The binder, an antibody Fv, covered a mostly helical surface of an ArsC family transcriptional regulator from Cyanobacteriota, along with neighbouring loops and a short stretch of strand.

Target: MSDRLRVWSYNRCSTCRRALAWLQDRGQDHDLFDITSAPPLAADLAHAMDQLGRKALFNTSGQSYRALGAAAVKAMSDAEALEALSSDGKLIKRPFVICPDGTVLVGFKPEVWSETLSG

Starting design: VH: QVQLVQSGAEVKKPGSSVKVSCKASGGTSTYYIVHWVRQAPGQGLEWIGRIFPELGTINYNQKFKGRATITADKSTSTAYMELSSLRSEDTAVYYCARRDLDGSIPSEYWGQGTLVTVSS VL: QIQLTQSPSSLSASVGDRVTITCSASSSVDNVYWYQQKPGKAPKAWIYYADSLYSGVPSRFSGSGSGTDYTLTISSLQPEDFATYYCQQNDRLSVTFGGGTKVEIK

The two are predicted to dock like this:
């Protein structure tokens, strides 16, 4: 497990920009990945799915999700969901964050992030 | 399909340690979580900790941090939980539970339980 | 640490009754599981992702809820359903179980 905060974001995502600004204001070191060109690995997504459930990982407002449809996503096995999410970063809800202790944060919720990261 | 077999019951003196094993057979999953859960006589379920062997991540219930050590050996498909500085309140049945995260059908398996009795 | 409060702690019911068990979380969670346990036996995984049945679980069982409030319902209680039911969450890697609900024959 990495000993640094790992952040997957998309530069055209306003929520991601707010989250990154929040991290900068706190001086929080992190590794930054483009979620579309370097999505989280299947192992990281499986880890997140165990913590948050499968539903929380999907970006339901994106074109990739709309192309699949809610019924198709609901019908996926865990194996199918992992393959889909790891193969198309646009399906992953963002920002997607893995803390050094393995805690997963998805989406920007400043109160939750403050509690999780205040050490 | 997957069977979890735990090590046998143990009787321990206060102040000693116990190490419980949990061996899986029949599974093909790469991504799985092993939890350790205990149940004192007449009581509910209490989480001790978990390990995700593929990433090597381990998390503990704060109550047991410093006394519990969870490990896994992927080559033998065996997980271990060691609890040190035992006291009578640690008398319980200790369970391992495995949840596979990359299966076609969601699955969770529980071991048969290991009774640990701490008495003077 | 997120606490789960189950209600009721026990109940008595007759075969054929509709039974509802609640699980309230101290803060919002996304993922709740339910387990069935009979005396002297290991728990069995029963419901995952709040509302989905594991294979082999009878269709008379259902789960529902979101946020802080979750329920398990048995539409028509059968003799083999007398057991203790536990809810569980693992949000933020701080796994907790509810205190259990014992369902007994009336």
């Amino acid at each position: 497990m990495s000993d640094r905060l790992r952040v997957w974001s998309y530069n055209r995502c306003s929520t991601c920009r707010r989250a990154l600004a929040w991290l900068q204001d706190r001086g929080q070191d992190h590794d930054l990945f483009d979620i579309t060109s370097a999505p989280p690995l299947a192992a990281d997504l499986a880890h997140a799915m165990d913590q948050l459930g499968r539903k929380a990982l999907f970006n339901t407002s994106g074109q990739s999700y709309r192309a699949l449809g809610a019924a198709a996503v609901k019908a996926m096995s865990d194996a199918e969901a992992l393959e889909a999410l790891s193969s198309d970063g646009k399906l992953i809800k963002r920002p997607f964050v893995i803390c050094p202790d393995g805690t997963v944060l998805v989406g920007f919720k400043p109160e939750v992030w403050s509690e999780t990261l205040s050490g | 399909q997957v069977q979890l077999v735990q090590s046998g019951a143990e009787v321990k003196k206060p102040g000693s340690s116990v190490k419980v094993s949990c061996k899986a057979s029949g599974g093909t999953s790469t991504y799985y979580i092993v939890h350790w859960v205990r149940q004192a006589p007449g009581q509910g379920l209490e989480w001790i900790g978990r390990i995700f062997p593929e990433l090597g991540t381990i998390n503990y219930n704060q109550k047991f941090k410093g006394r519990a050590t969870i490990t896994a050996d992927k080559s033998t498909s065996t997980a271990y939980m060691e609890l040190s500085s035992l006291r009578s309140e640690d008398t319980a049945v200790y369970y391992c539970a495995r949840r596979d995260l990359d299966g076609s059908i969601p699955s969770e398996y529980w071991g048969q339980g290991t009774l640990v009795t701490v008495s003077s | 640490q997120i606490q789960l409060t189950q209600s009721p702690s026990s109940l008595s019911a007759s075969v054929g009754d509709r039974v509802t068990i609640t699980c309230s979380a101290s803060s919002s969670v996304d993922n709740v599981y339910w387990y069935q346990q009979k005396p002297g036996k290991a728990p069995k995984a029963w419901i995952y992702y709040a509302d989905s049945l594991y294979s082999g679980v009878p269709s008379r069982f259902s789960g529902s809820g979101s946020g802080t409030d979750y329920t398990l319902t048995i539409s028509s209680l059968q003799p083999e359903d007398f057991a203790t039911y536990y809810c569980q969450q693992n949000d933020r890697l701080s796994v907790t179980f509810g205190g259990g609900t014992k369902v007994e024959i009336k």

All structures and outcomes here came from prediction, not measurement. Residues were numbered sequentially along each chain.

Heavy Leu101→Tyr: predicted binding improved over the starting design. In CDR-H3, leucine had rested against target Ala46 and Asp50. Tyrosine kept both, reached target Met49 and Asp78, and hydrogen-bonded to Asp50. It also took over from heavy Gly103 a backbone hydrogen bond to target Ala79. Fuller coverage of the helix probably helped, and the mutation was carried forward.

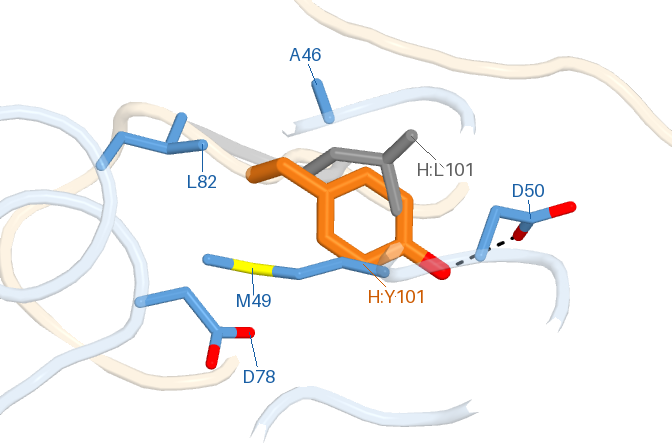
Heavy Leu101→Tyr, with the old side chain gray, the new one orange, and target Ala46, Met49, Asp50, Asp78 and Leu82 blue. Only one of the repeated predictions is pictured each time, with dashes for its possible hydrogen bonds; the text follows the consensus of the predictions, so the two can differ.

When heavy Tyr31→Asp was introduced, the modelled complex was far weaker than with the best design so far. The CDR-H1 ring had lain across target Ala42, Ala43 and Ala46. The variant could not be placed reliably, so a poor match between a short carboxylate and this nonpolar patch was only an inference.

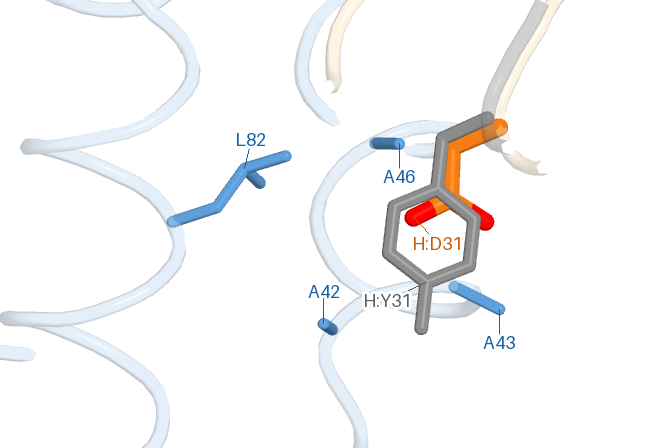
Heavy Tyr31→Asp with target Ala42, Ala43, Ala46 and Leu82.

The design pairing heavy Ile33→Tyr with heavy Tyr101→Leu was set against the best so far, and its computed binding was inferior. Heavy Tyr33 kept isoleucine's contact with target Asp50 and added a hydrogen bond to target His47. Heavy Leu101 gave up target Met49, Asp78 and the hydrogen bond to Asp50. That reversal plausibly explained the decline, leaving the effect of heavy Tyr33 unresolved.

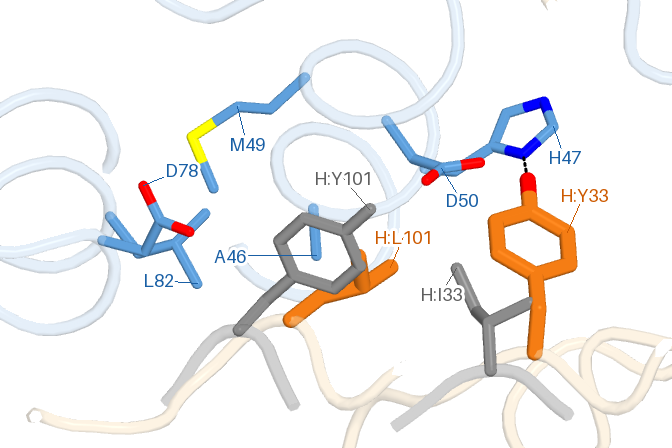
Heavy Ile33→Tyr and Tyr101→Leu with target Ala46, His47, Met49, Asp50 and Asp78.

The heavy Glu54→Ser variant was predicted to lose a great deal of affinity. This CDR-H2 glutamate had only grazed target Ala43, and the serine design gave no dependable model of the complex. The contacts did not explain so large a loss.

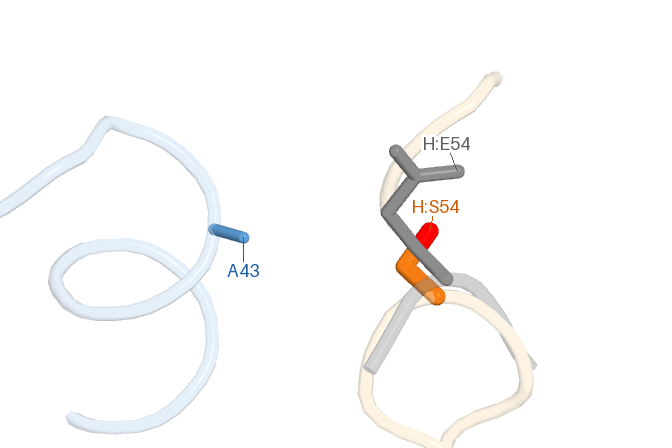
Heavy Glu54→Ser beside target Ala43.

With light Arg92→Tyr, the complex was expected to form about as readily as with the best design so far. The CDR-L3 position traded a salt bridge to target Glu115 for packing against target Val112. Either the exchange was even or neither contact mattered much. Arginine stayed.

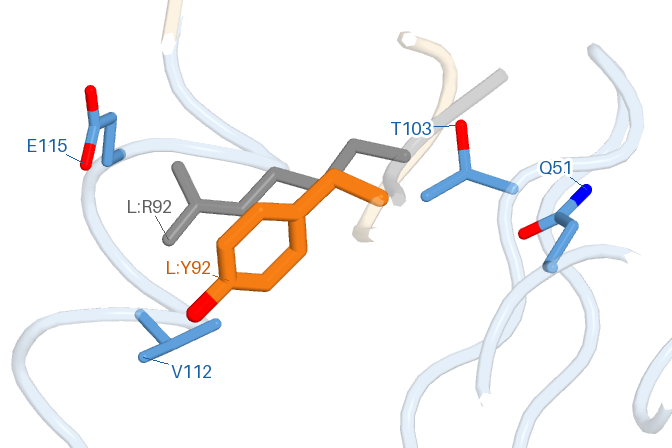
Light Arg92→Tyr with target Gln51, Thr103, Val112 and Glu115.

Heavy Phe52→Val: predicted binding held steady. In CDR-H2, phenylalanine had touched target Ala43 and His47, whereas valine reached only His47. Heavy Glu54 and Thr57 gained contacts with target Ala43 and His47 respectively, perhaps compensating for the missing ring. Phenylalanine was retained.

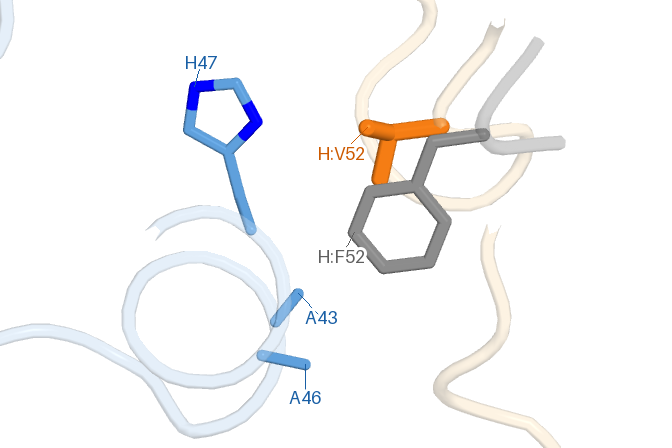
Heavy Phe52→Val with target Ala43, Ala46 and His47.

When heavy Thr57→Ile was introduced, the modelled complex was much tighter. Threonine in CDR-H2 had leaned on target Met1, and isoleucine spanned both Met1 and His47. Elsewhere, heavy Tyr31 reached target Leu82. A larger side chain without a hydroxyl probably fitted better against methionine and the histidine ring. This became the best design so far.

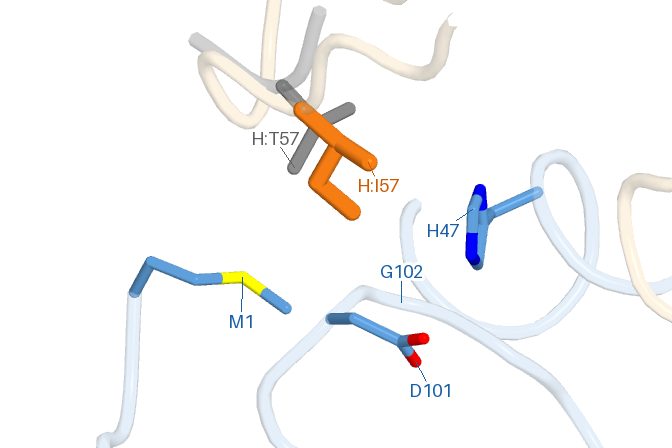
Heavy Thr57→Ile with target Met1, His47, Asp101 and Gly102.

The variant carrying heavy Gly103→Thr and light Asp30→Glu was predicted to gain affinity. In CDR-H3, glycine had skimmed target Ser77 through Ala79, while threonine made a backbone hydrogen bond with Ala79. In CDR-L1, glutamate preserved contacts with target Leu52 and Ala56 and added a salt bridge to target Lys109, presumably through its extra reach. Neither mutation was tested alone, and both were carried forward.

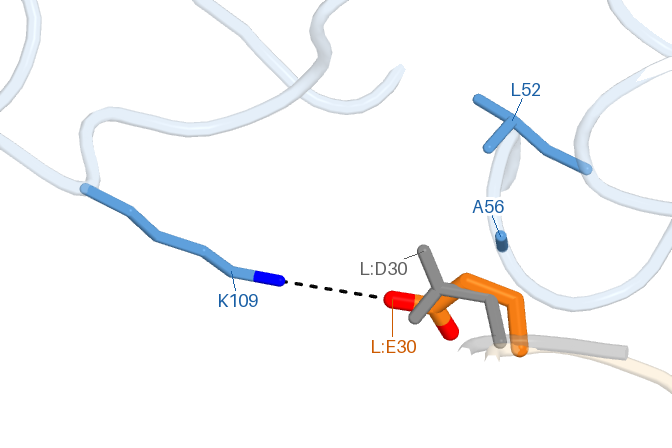
Light Asp30→Glu with target Leu52, Ala56 and Lys109.

Set against the best design so far, heavy Arg50→Lys together with heavy Asp102→Lys gave far inferior computed binding. In CDR-H2, lysine kept arginine's salt bridge to target Asp50 but not its hydrogen bond to target His47. Heavy His35 also lost its hydrogen bond to target Asp50. In CDR-H3, aspartate had brushed target Ala79 and Leu82, and lysine brushed only Ala79. The thinner polar network, the charge reversal or both could have been responsible.

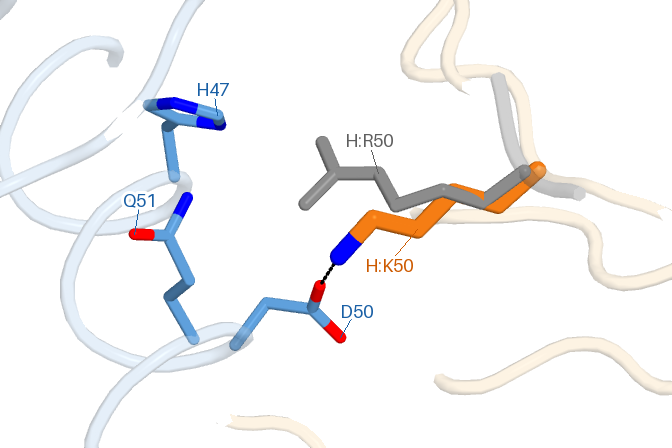
Heavy Arg50→Lys with target His47, Asp50 and Gln51.

After heavy Asp102→Trp, the complex was expected to form far less readily. Tryptophan replaced aspartate's marginal contacts with packing against target Ala42 and Leu82, but heavy Tyr31 lost target Ala46 and heavy Ile57 lost target Met1. The bulky ring may have displaced better contacts, or aspartate may have supported the loop's shape.

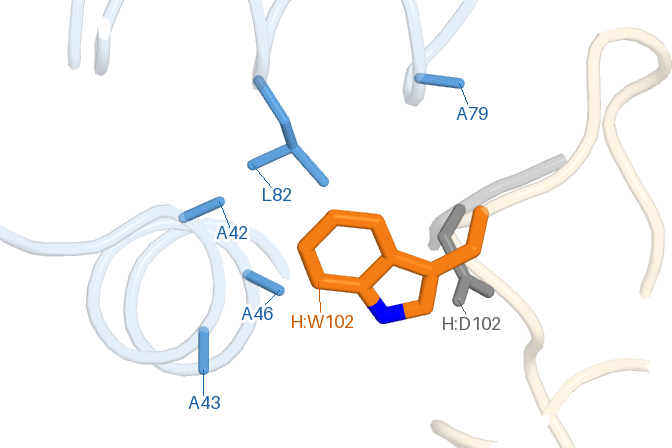
Heavy Asp102→Trp with target Ala42, Ala43, Ala46, Ala79 and Leu82.

Heavy Tyr31→Phe with light Ser52→Gln: predicted binding held level with the best design so far. Phenylalanine still covered target Ala42, Ala43 and Ala46, though no longer Leu82. In CDR-L2, glutamine just reached target Lys74, where serine had had no lasting partner. The ring at heavy 31 seemed to matter more than its hydroxyl. Neither mutation was kept.

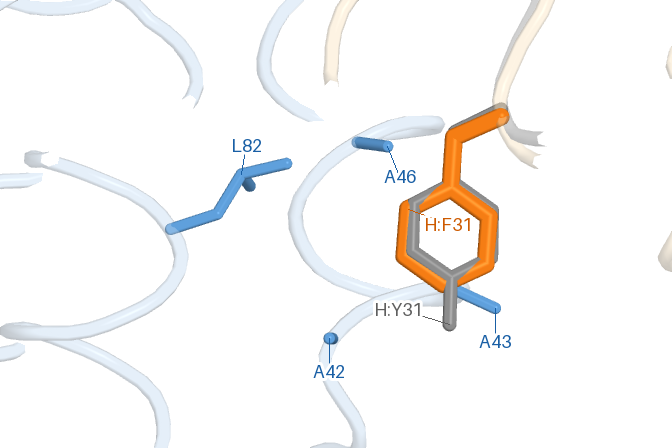
Heavy Tyr31→Phe with target Ala42, Ala43, Ala46 and Leu82.

When heavy Tyr101→Ile and light Asn90→Lys were introduced, the modelled complex was about as tight. Isoleucine lay against target Ala46, Met49 and Asp50, but the hydrogen bonds from heavy Tyr101 and His35 to target Asp50 disappeared. In CDR-L3, lysine replaced a hydrogen bond to that aspartate's backbone with a salt bridge to its side chain. Gains and losses may have cancelled, and the pair was set aside.

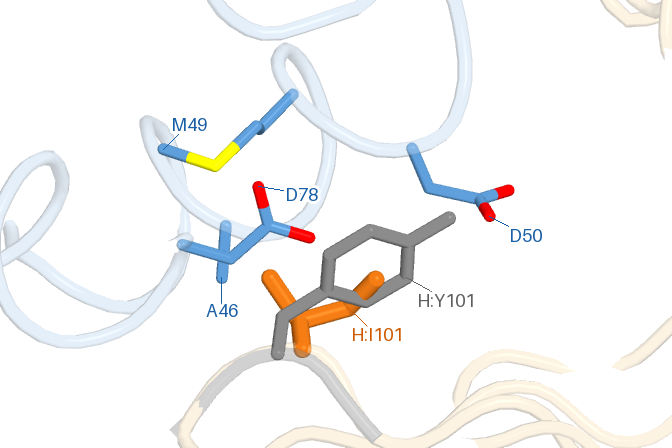
Heavy Tyr101→Ile with target Ala46, Met49, Asp50 and Asp78.

The light Asp91→Lys variant was compared with the best design so far, and its computed binding was inferior. A backbone hydrogen bond between this CDR-L3 residue and target Gln51 dwindled to a glancing contact, and light Glu30 lost target Ala56. Because the bond belonged to the backbone, the longer, oppositely charged side chain probably acted by shifting the loop.

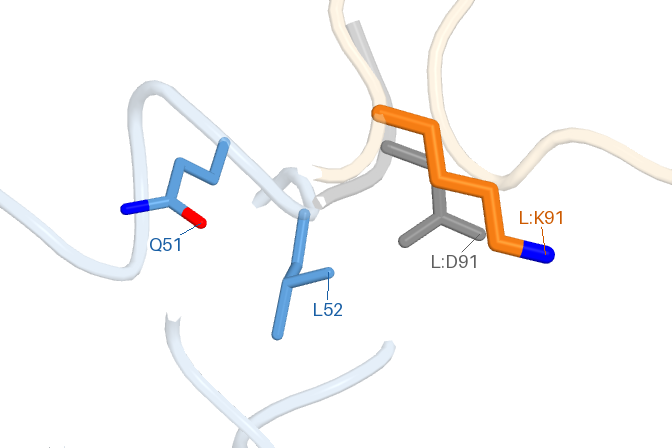
Light Asp91→Lys with target Gln51 and Leu52.

The heavy Tyr101→Arg variant was predicted to keep roughly the same affinity. Arginine still lay against target Met49 and Asp50 and formed salt bridges with target Asp50 and Asp78. However, heavy His35 lost its hydrogen bond to the former, and light Tyr49 its packing against the latter. These losses, or the cost of burying charge, may have offset the bridges. Tyrosine stayed.

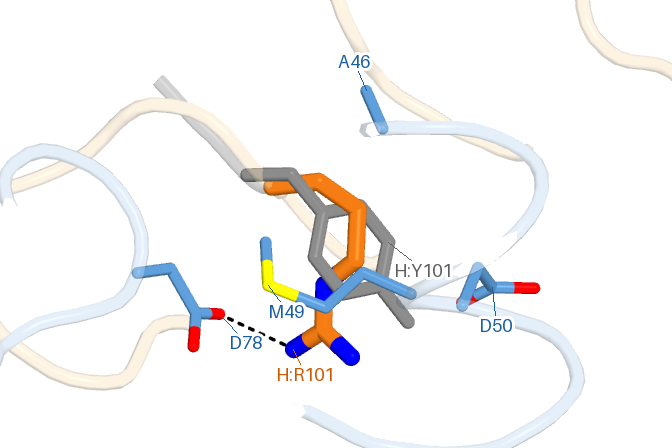
Heavy Tyr101→Arg with target Ala46, Met49, Asp50 and Asp78.

With heavy Leu55→Gln, the complex was expected to form much less readily. Glutamine kept the CDR-H2 leucine's contact with target Ala43 and added a hydrogen bond to target Asp44, so the contacts alone did not account for the drop. Stripping water from an amide beside alanine may have cost more than the bond returned.

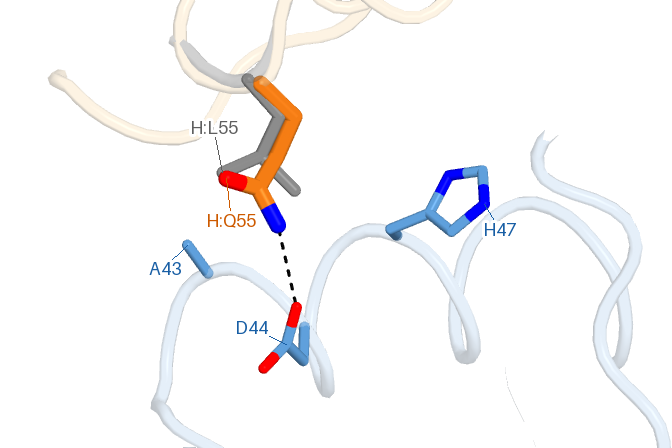
Heavy Leu55→Gln with target Ala43, Asp44 and His47.

The best design overall combined heavy Leu101→Tyr, Thr57→Ile and Gly103→Thr with light Asp30→Glu. Its predicted binding was far better than that of the start, and its interface was modelled with confidence.

Final design: VH: QVQLVQSGAEVKKPGSSVKVSCKASGGTSTYYIVHWVRQAPGQGLEWIGRIFPELGIINYNQKFKGRATITADKSTSTAYMELSSLRSEDTAVYYCARRDYDTSIPSEYWGQGTLVTVSS VL: QIQLTQSPSSLSASVGDRVTITCSASSSVENVYWYQQKPGKAPKAWIYYADSLYSGVPSRFSGSGSGTDYTLTISSLQPEDFATYYCQQNDRLSVTFGGGTKVEIK

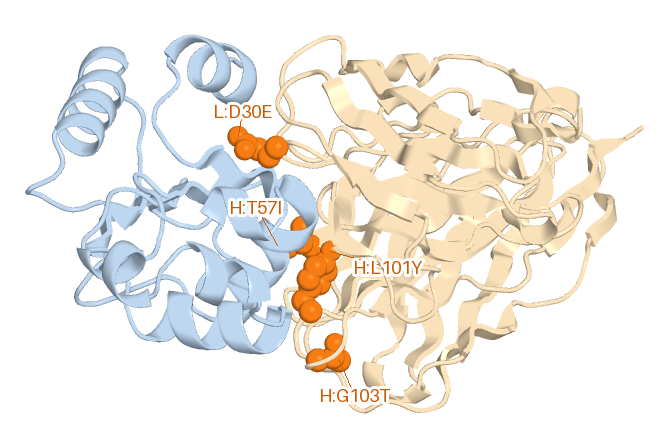
The whole final complex, with the target pale blue, the binder pale orange and the side chains that differ from the start as orange spheres.

Overall, the predictions favored nonpolar cover along the target helix bearing Ala42, Ala43, Ala46 and His47. That meant an aromatic ring at heavy 31, leucine at heavy 55 and isoleucine at heavy 57, with phenylalanine or valine at heavy 52. At heavy 101 they favored side chains that reached target Met49: tyrosine, arginine or, alongside light Lys90, isoleucine.

The favored polar centre was target Asp50, held by heavy His35, Arg50, Arg99 and Tyr101 and light Asn90. Around it, heavy Thr103 and light Glu30 were preferred as a pair, while light 92 accepted arginine or tyrosine.

The predictions argued against aspartate at heavy 31, glutamine at heavy 55, lysine at light 91, and lysines at heavy 50 and 102 together. They also favored keeping heavy Glu54 and Asp102 despite their sparse contacts. An added hydrogen bond, salt bridge or large ring did not by itself ensure better predicted binding.